Substitutions in a minibinder against an Aliamphritea copper-binding protein

An isoleucine in a loop of the target, with side chains from two binder helices gathered around it, marked our site. The target was a plastocyanin/azurin family copper-binding protein from Aliamphritea, and the binder had 88 residues. All structures and binding changes here were computed, and none was measured in the lab.

The target sequence: MKISLMLVVVMGLAGVNSFAQEYEIGQKNKEFTVKELTVRVGDKMTFTNQDPFFHNIYSLSESQSFDLGSYPKGNQRSVVAEKPGTLTVECAIHPNMQMTIHVEE

The starting binder: DEELVDVVLDYDGETFTFKVPKKYAKEFASKLKALVKAYKGKPEKMKQVLKHFQQPIEYVNNNPEYDIEELMEQNLKEMGELLEELKQ

Predicted structure:
């Protein structure tokens, strides 16, 4: 009846090391609520439109390009970081609305 | 006021169609042409701009609880602001 708690914990920890993190970024007053973010491959970034007009989210970055489309207030769009590198994330018609996501292994 | 007409732009091998109320069609088309000129040499960014105007118009046209005239007024305002920012 005595498996050392320490031995069980060590065996359990070997299987519990790679949960993806989730980050929430707002779009408010034609700005991102976070201007710079560091994440790891596999992490999820969720963008929420907090303005009374449409925003979009896209990146033309070499490591990962994406276009999450245009969406109204209260809606969200998400993307998963797939490769190490730097993502410049923008809204197409608000050129001062830009943020940087650093993706690490 | 609800008569929709097509504004059509062929750009970089793609056709973009915008179904807008007739009263806005001329100014919208004129600002699209000005934006194409302002984005000379930046076709991928211009495609993002075109999609950003196309998708909300389609969304609002398919969701009648939204006001297409309010969207077009906002679009024309934002196109003007974008054109001013691109001059710098």
């Amino acid at each position: 009846m005595k498996i050392s708690l320490m031995l069980v914990v060590v065996m359990g920890l070997a299987g519990v090391n790679s949960f993806a993190q989730e980050y929430e970024i707002g779009q408010k007053n034609k700005e991102f609520t976070v201007k710079e973010l560091t994440v790891r491959v596999g992490d999820k970034m969720t963008f929420t439109n907090q303005d009374p007009f449409f925003h979009n989210i896209y990146s033309l970055s070499e490591s990962q390009s994406f276009d999450l489309g245009s969406y109204p207030k209260g809606n969200q769009r998400s993307v998963v970081a797939e490769k190490p590198g730097t993502l410049t994330v923008e809204c197409a018609i608000h050129p001062n609305m830009q943020m940087t996501i650093h993706v690490e292994e | 006021d609800e008569e929709l007409v097509d504004v059509v732009l062929d750009y970089d091998g793609e056709t973009f169609t915008f179904k807008v109320p007739k009263k806005y069609a001329k100014e919208f088309a004129s600002k699209l042409k000005a934006l194409v000129k302002a984005y000379k040499g930046k076709p991928e960014k211009m495609k993002q701009v075109l999609k950003h105007f196309q998708q909300p118009i389609e969304y609002v046209n398919n969701n009648p609880e939204y006001d297409i005239e309010e969207l077009m007024e906002q679009n024309l305002k934002e196109m003007g602001e974008l054109l001013e920012e691109l001059k710098q």

From here on, names like I93, our isoleucine, always mean target residues, while binder residues go by position. Each design was compared with its parent, the best design up to then.

We began on helix 2, with F to Y at position 53, where the ring rested on I93. What this did to predicted binding was reduce it. Tyrosine still reached I93, but position 78 lost its hydrogen bond to H94, so the hydroxyl may have unsettled this parent's fit.

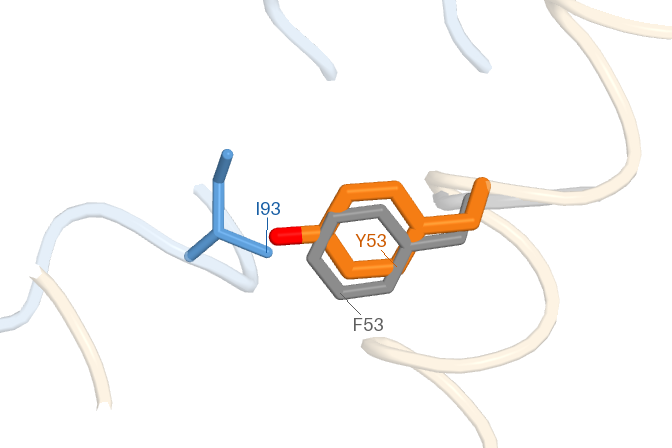
F to Y at position 53 beside I93, with the old side chain gray, the new one orange and the target blue. In every panel, a dashed line is a polar contact in that particular model; the discussion ignores those that don't recur across predictions.

Next came K to F at position 45, whose lysine formed a salt bridge with E90. Afterward, the binder was predicted to bind far more loosely. No reliable pose emerged, though losing the charge pair was a plausible cause.

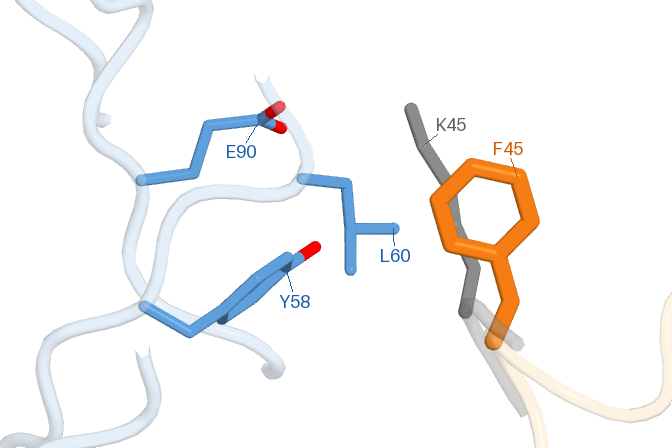
K to F at position 45, with target Y58, L60 and E90.

One design combined E to Y at position 44, E to K at 78 and E to Y at 85. These glutamates had, respectively, grazed L60, met I93 and H94, and leaned on P95. The set was predicted to be detrimental to binding. Position 44 drifted from the target while the others kept their partners, so the contacts explained little.

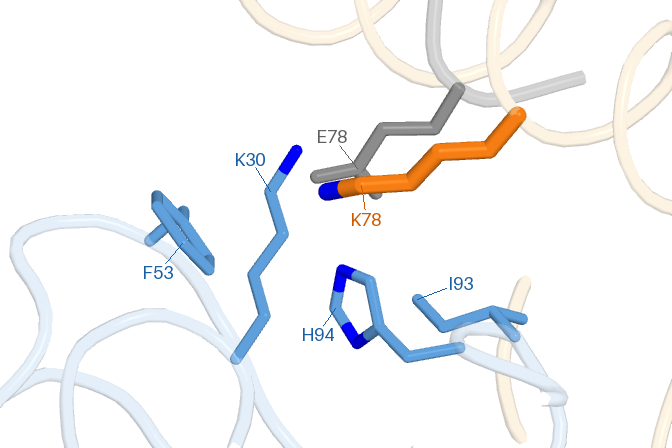
E to K at position 78, with target K30, I93 and H94.

Another joined V to M at position 60, which touched F54, Y to P at loop position 66, which brushed P72, and E to Q at 78. Against the parent, it lost on computed binding. Methionine and proline made no lasting contact, and glutamine kept I93 without the H94 bond. Any of these losses could have mattered.

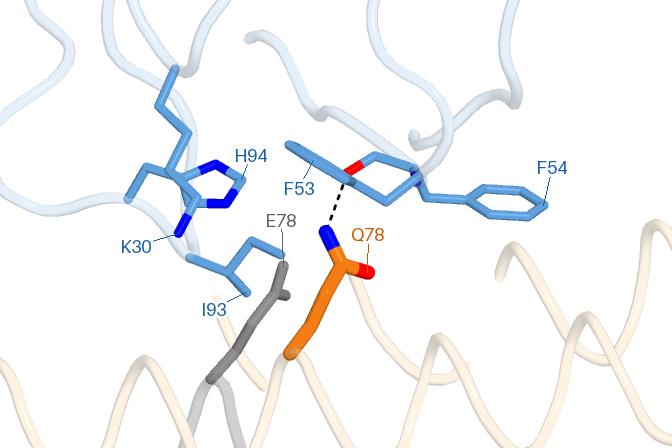
E to Q at position 78, with target F54, I93 and H94.

Then came Q to M at position 48, where glutamine lay against Y58. This did essentially nothing to predicted binding. Methionine reached D67 as well, but a nonpolar chain presumably gained little from an acid.

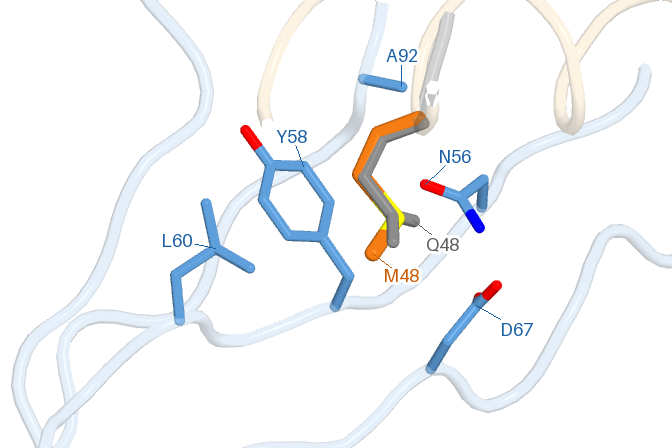
Q to M at position 48, with target Y58, L60 and D67.

Y to F at position 59 took the hydroxyl off a ring touching F54 and P72. The binder was expected to bind as before. Both contacts survived, suggesting that the ring did the work.

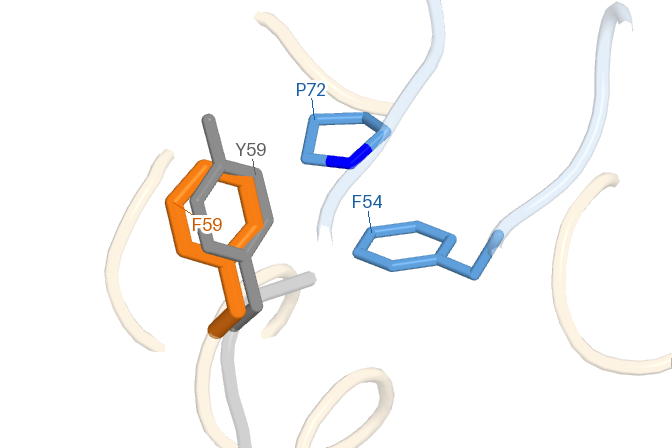
Y to F at position 59, with target F54 and P72.

On helix 3, E to L at position 81 replaced the salt-bridge partner of K30. This was modelled as neutral for binding. Leucine only skimmed K30, so that bridge seemed dispensable.

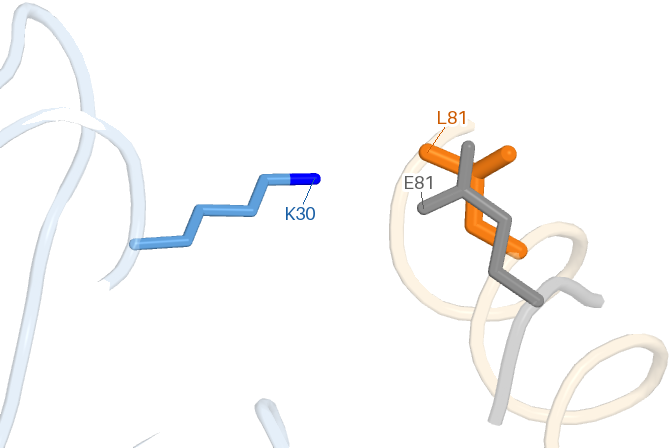
E to L at position 81, with target K30.

Next door, L to D at position 82 changed a side chain nestled against I93 and P95. It lost heavily to the parent on predicted binding. The binder could not be placed with confidence, perhaps because stripping water from a charge is costly against such nonpolar partners.

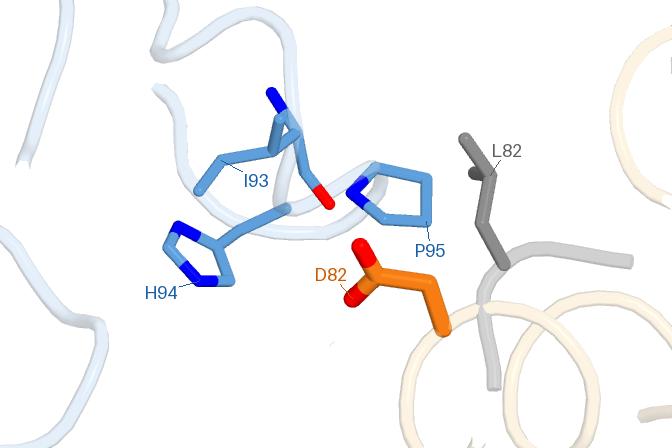
L to D at position 82, with target I93, H94 and P95.

Staying on that helix, we had L to K at position 71, which lay on F54, plus E to Q at 78 and L to S at 82, both neighbors of I93. Together they reduced predicted binding. Glutamine and serine made hydrogen bonds to the backbones of F54 and I93, respectively, while lysine hardly reached F54. The new bonds apparently could not replace the leucines' packing.

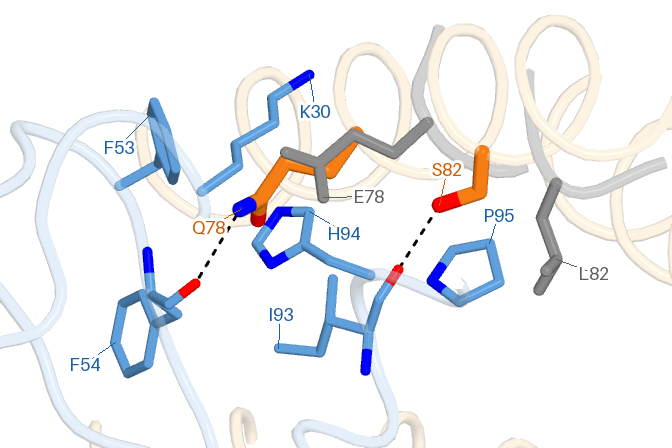
E to Q at position 78 and L to S at 82, with target F54, I93 and P95.

E to D at position 78 shortened the acid that touched I93 and bonded to H94. Afterward, the binder was expected to bind about as well. Aspartate kept I93 and exchanged the H94 bond for a salt bridge to K30, possibly an even trade.

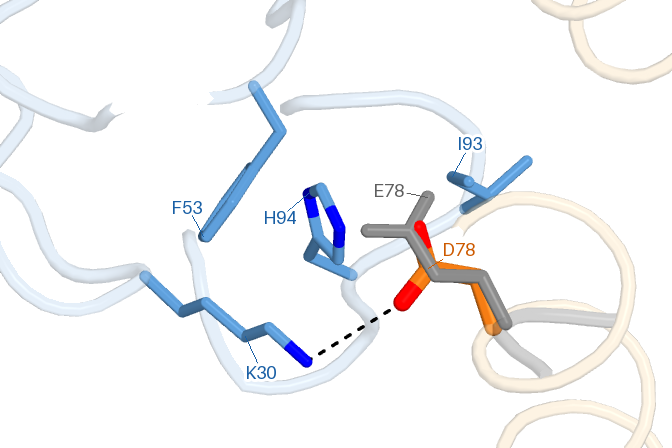
E to D at position 78, with target K30, I93 and H94.

E to I at position 44, near L60, came with K to E at 45, the partner of E90, and E to Q at 78, the partner of H94. The combination was computed to be detrimental to binding. Isoleucine settled on L60, but position 45 disengaged and position 78 kept only faint contacts. Repulsion from E90 may have contributed.

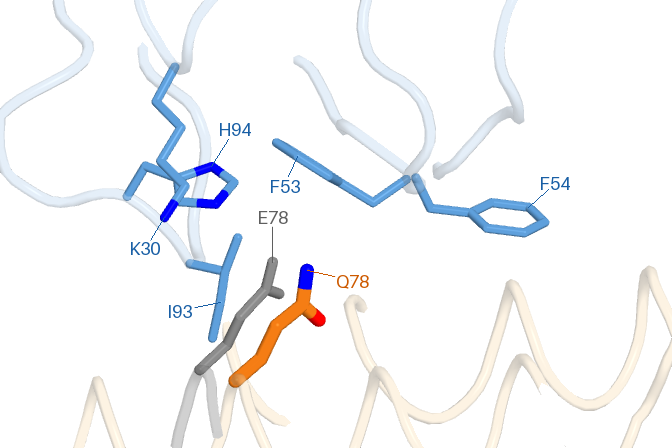
E to Q at position 78, with target F53, F54, I93 and H94.

The next design had Q to Y at position 48, on Y58, H to N at 52, and E to P at 85, on P95. The histidine had touched F54, H55, N56, A92 and I93 and bonded to S70. Against the parent, this lost on modelled binding. Tyrosine added L60 and D67, but asparagine, although bonded to N56 and S70, gave up F54, H55 and I93, and proline left P95. The missing histidine ring or a proline-strained helix could have been responsible.

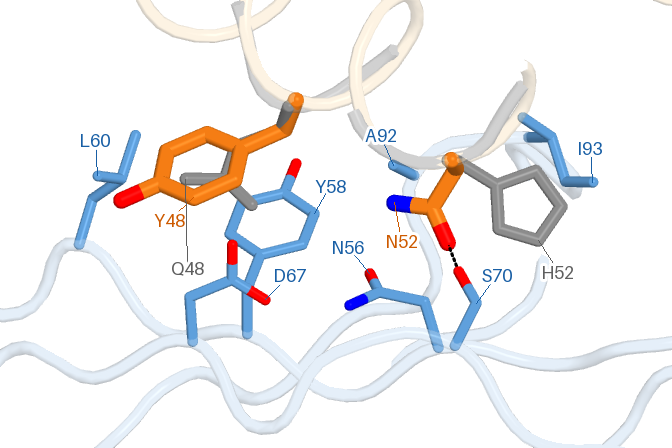
H to N at position 52 and Q to Y at 48, with target N56, Y58 and S70.

Q to L at position 48 again replaced the glutamine on Y58. It improved predicted binding, and this design became the parent. Leucine covered Y58, L60 and D67. Reaching nonpolar L60, which methionine had missed, probably helped. Tyrosine had reached it too, but other substitutions may have masked any benefit.

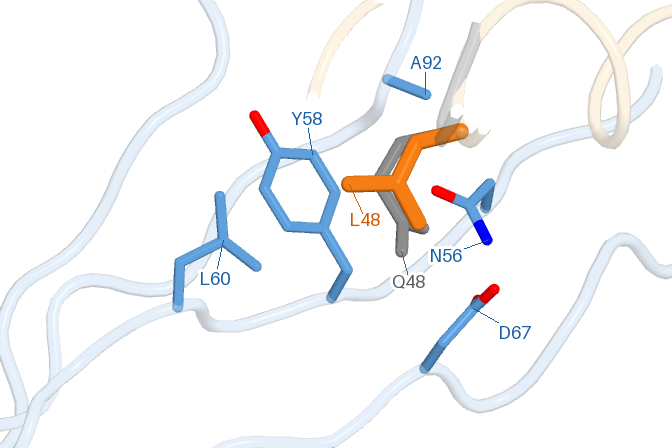
Q to L at position 48, with target Y58, L60 and D67.

Q to R at position 74 altered a helix 3 residue lying on the target's F53. The binder was then predicted to bind more loosely. Arginine kept that contact, but position 49 lost I93, 52 lost F54 and 78 lost its H94 bond, hinting at a shifted fit.

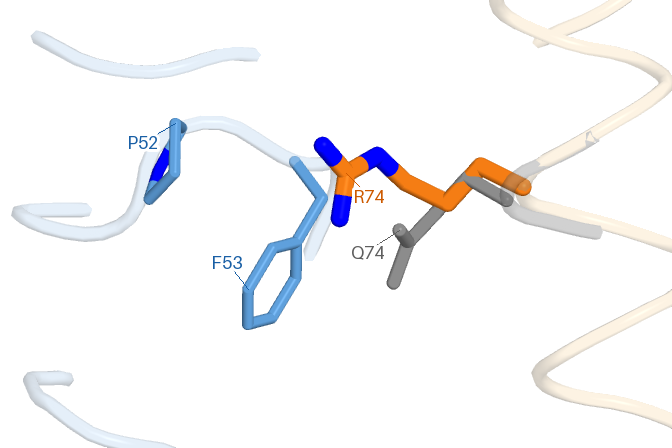
Q to R at position 74, with target P52 and F53.

S to D at position 30 fell on helix 1, where serine had no regular target partner. It was predicted to be neutral for binding, presumably because aspartate found none either.

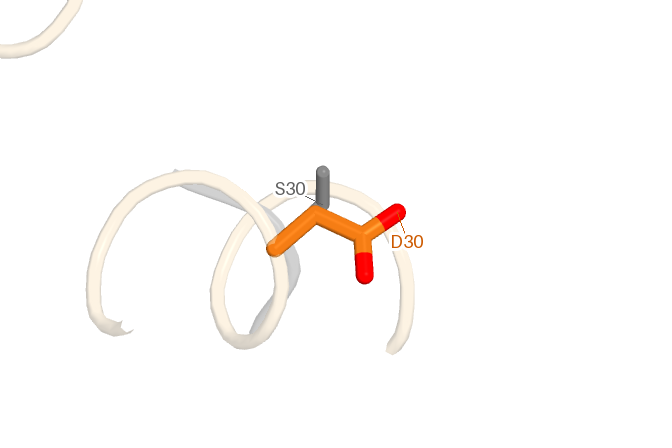
S to D at position 30, with no target residue near enough to show.

Then came L to N at position 48, on the Y58 patch, with V to I at 49 and E to K at 78, both on I93. This lost badly on predicted binding. With no trustworthy pose, the contacts offered no explanation, though removing the leucine was one suspect.

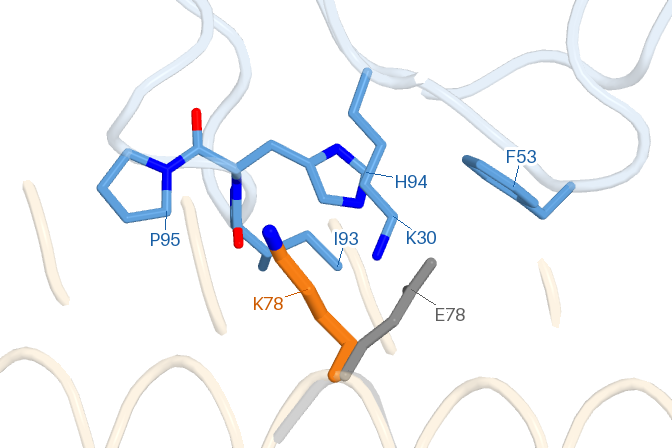
E to K at position 78, laid onto the parent's pose, with target K30, I93 and H94.

K to D at position 26, off the interface on helix 1, came with F to Y at 53, on I93, and P to T at 56, on F54 and S70. They greatly improved predicted binding, and all were carried forward. Aspartate stayed clear of the target, tyrosine kept I93 and threonine kept F54. The histidine at 52 left H55 and N56 to lie against S70, and position 78 eased off I93. These contacts hardly explained the gain. Removing a proline may have relaxed helix 2, but that was never tested alone, and the tyrosine by itself had been unfavorable.

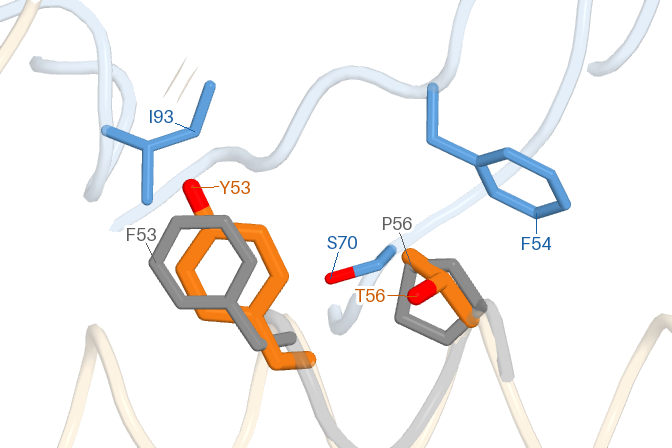
P to T at position 56 and F to Y at 53, with target F54, S70 and I93.

H to D at position 52, which met F54, S70 and I93, came with Q to E at 55, bonded to the S70 backbone, and E to D at 78, now only lightly engaged. Afterward, the binder was expected to bind much more loosely. Salt bridges formed to K30, D67 and E90, but position 52 lost F54, 55 lost its bond, and 49 and 82 left I93. Charge pairs seemed a poor exchange for that central packing.

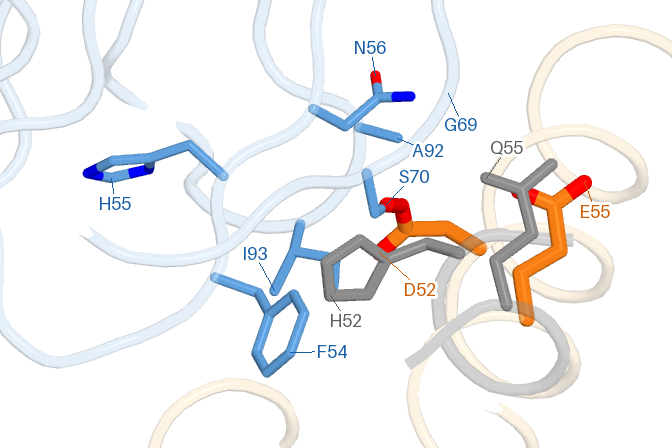
H to D at position 52 and Q to E at 55, with target F54, S70 and I93.

The best design overall, predicted to bind far better than the start, carried K to D at position 26, Q to L at 48, F to Y at 53 and P to T at 56, and its interface was modelled with confidence.

Its sequence: DEELVDVVLDYDGETFTFKVPKKYADEFASKLKALVKAYKGKPEKMKLVLKHYQQTIEYVNNNPEYDIEELMEQNLKEMGELLEELKQ

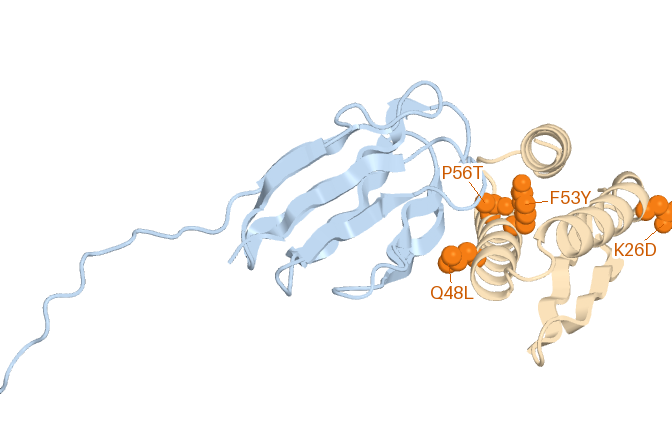
The final complex, with the target pale blue, the binder pale orange and side chains changed from the start as orange spheres.

So what did this target want? The predictions favored nonpolar cover for I93 and F54, with histidine at position 52 spanning both and bonding to S70, and leucine at 82 across I93 and P95. Positions 49 and 53 completed the packing on I93, and 56, 59, 60 and 71 that on F54, with either aromatic ring serving at 59. Glutamine at 55 held the S70 backbone. The predictions also favored leucine at 48 and, as a set, aspartate at 26, tyrosine at 53 and threonine at 56.

They tolerated either acid at 78 and leucine at 81. They argued against aspartate at 82, arginine at 74 and replacing lysine at 45, even though its salt bridge was absent from the final model. On the weaker evidence of combined substitutions, they also favored keeping an acid at 78 and leaving the histidine at 52 alone.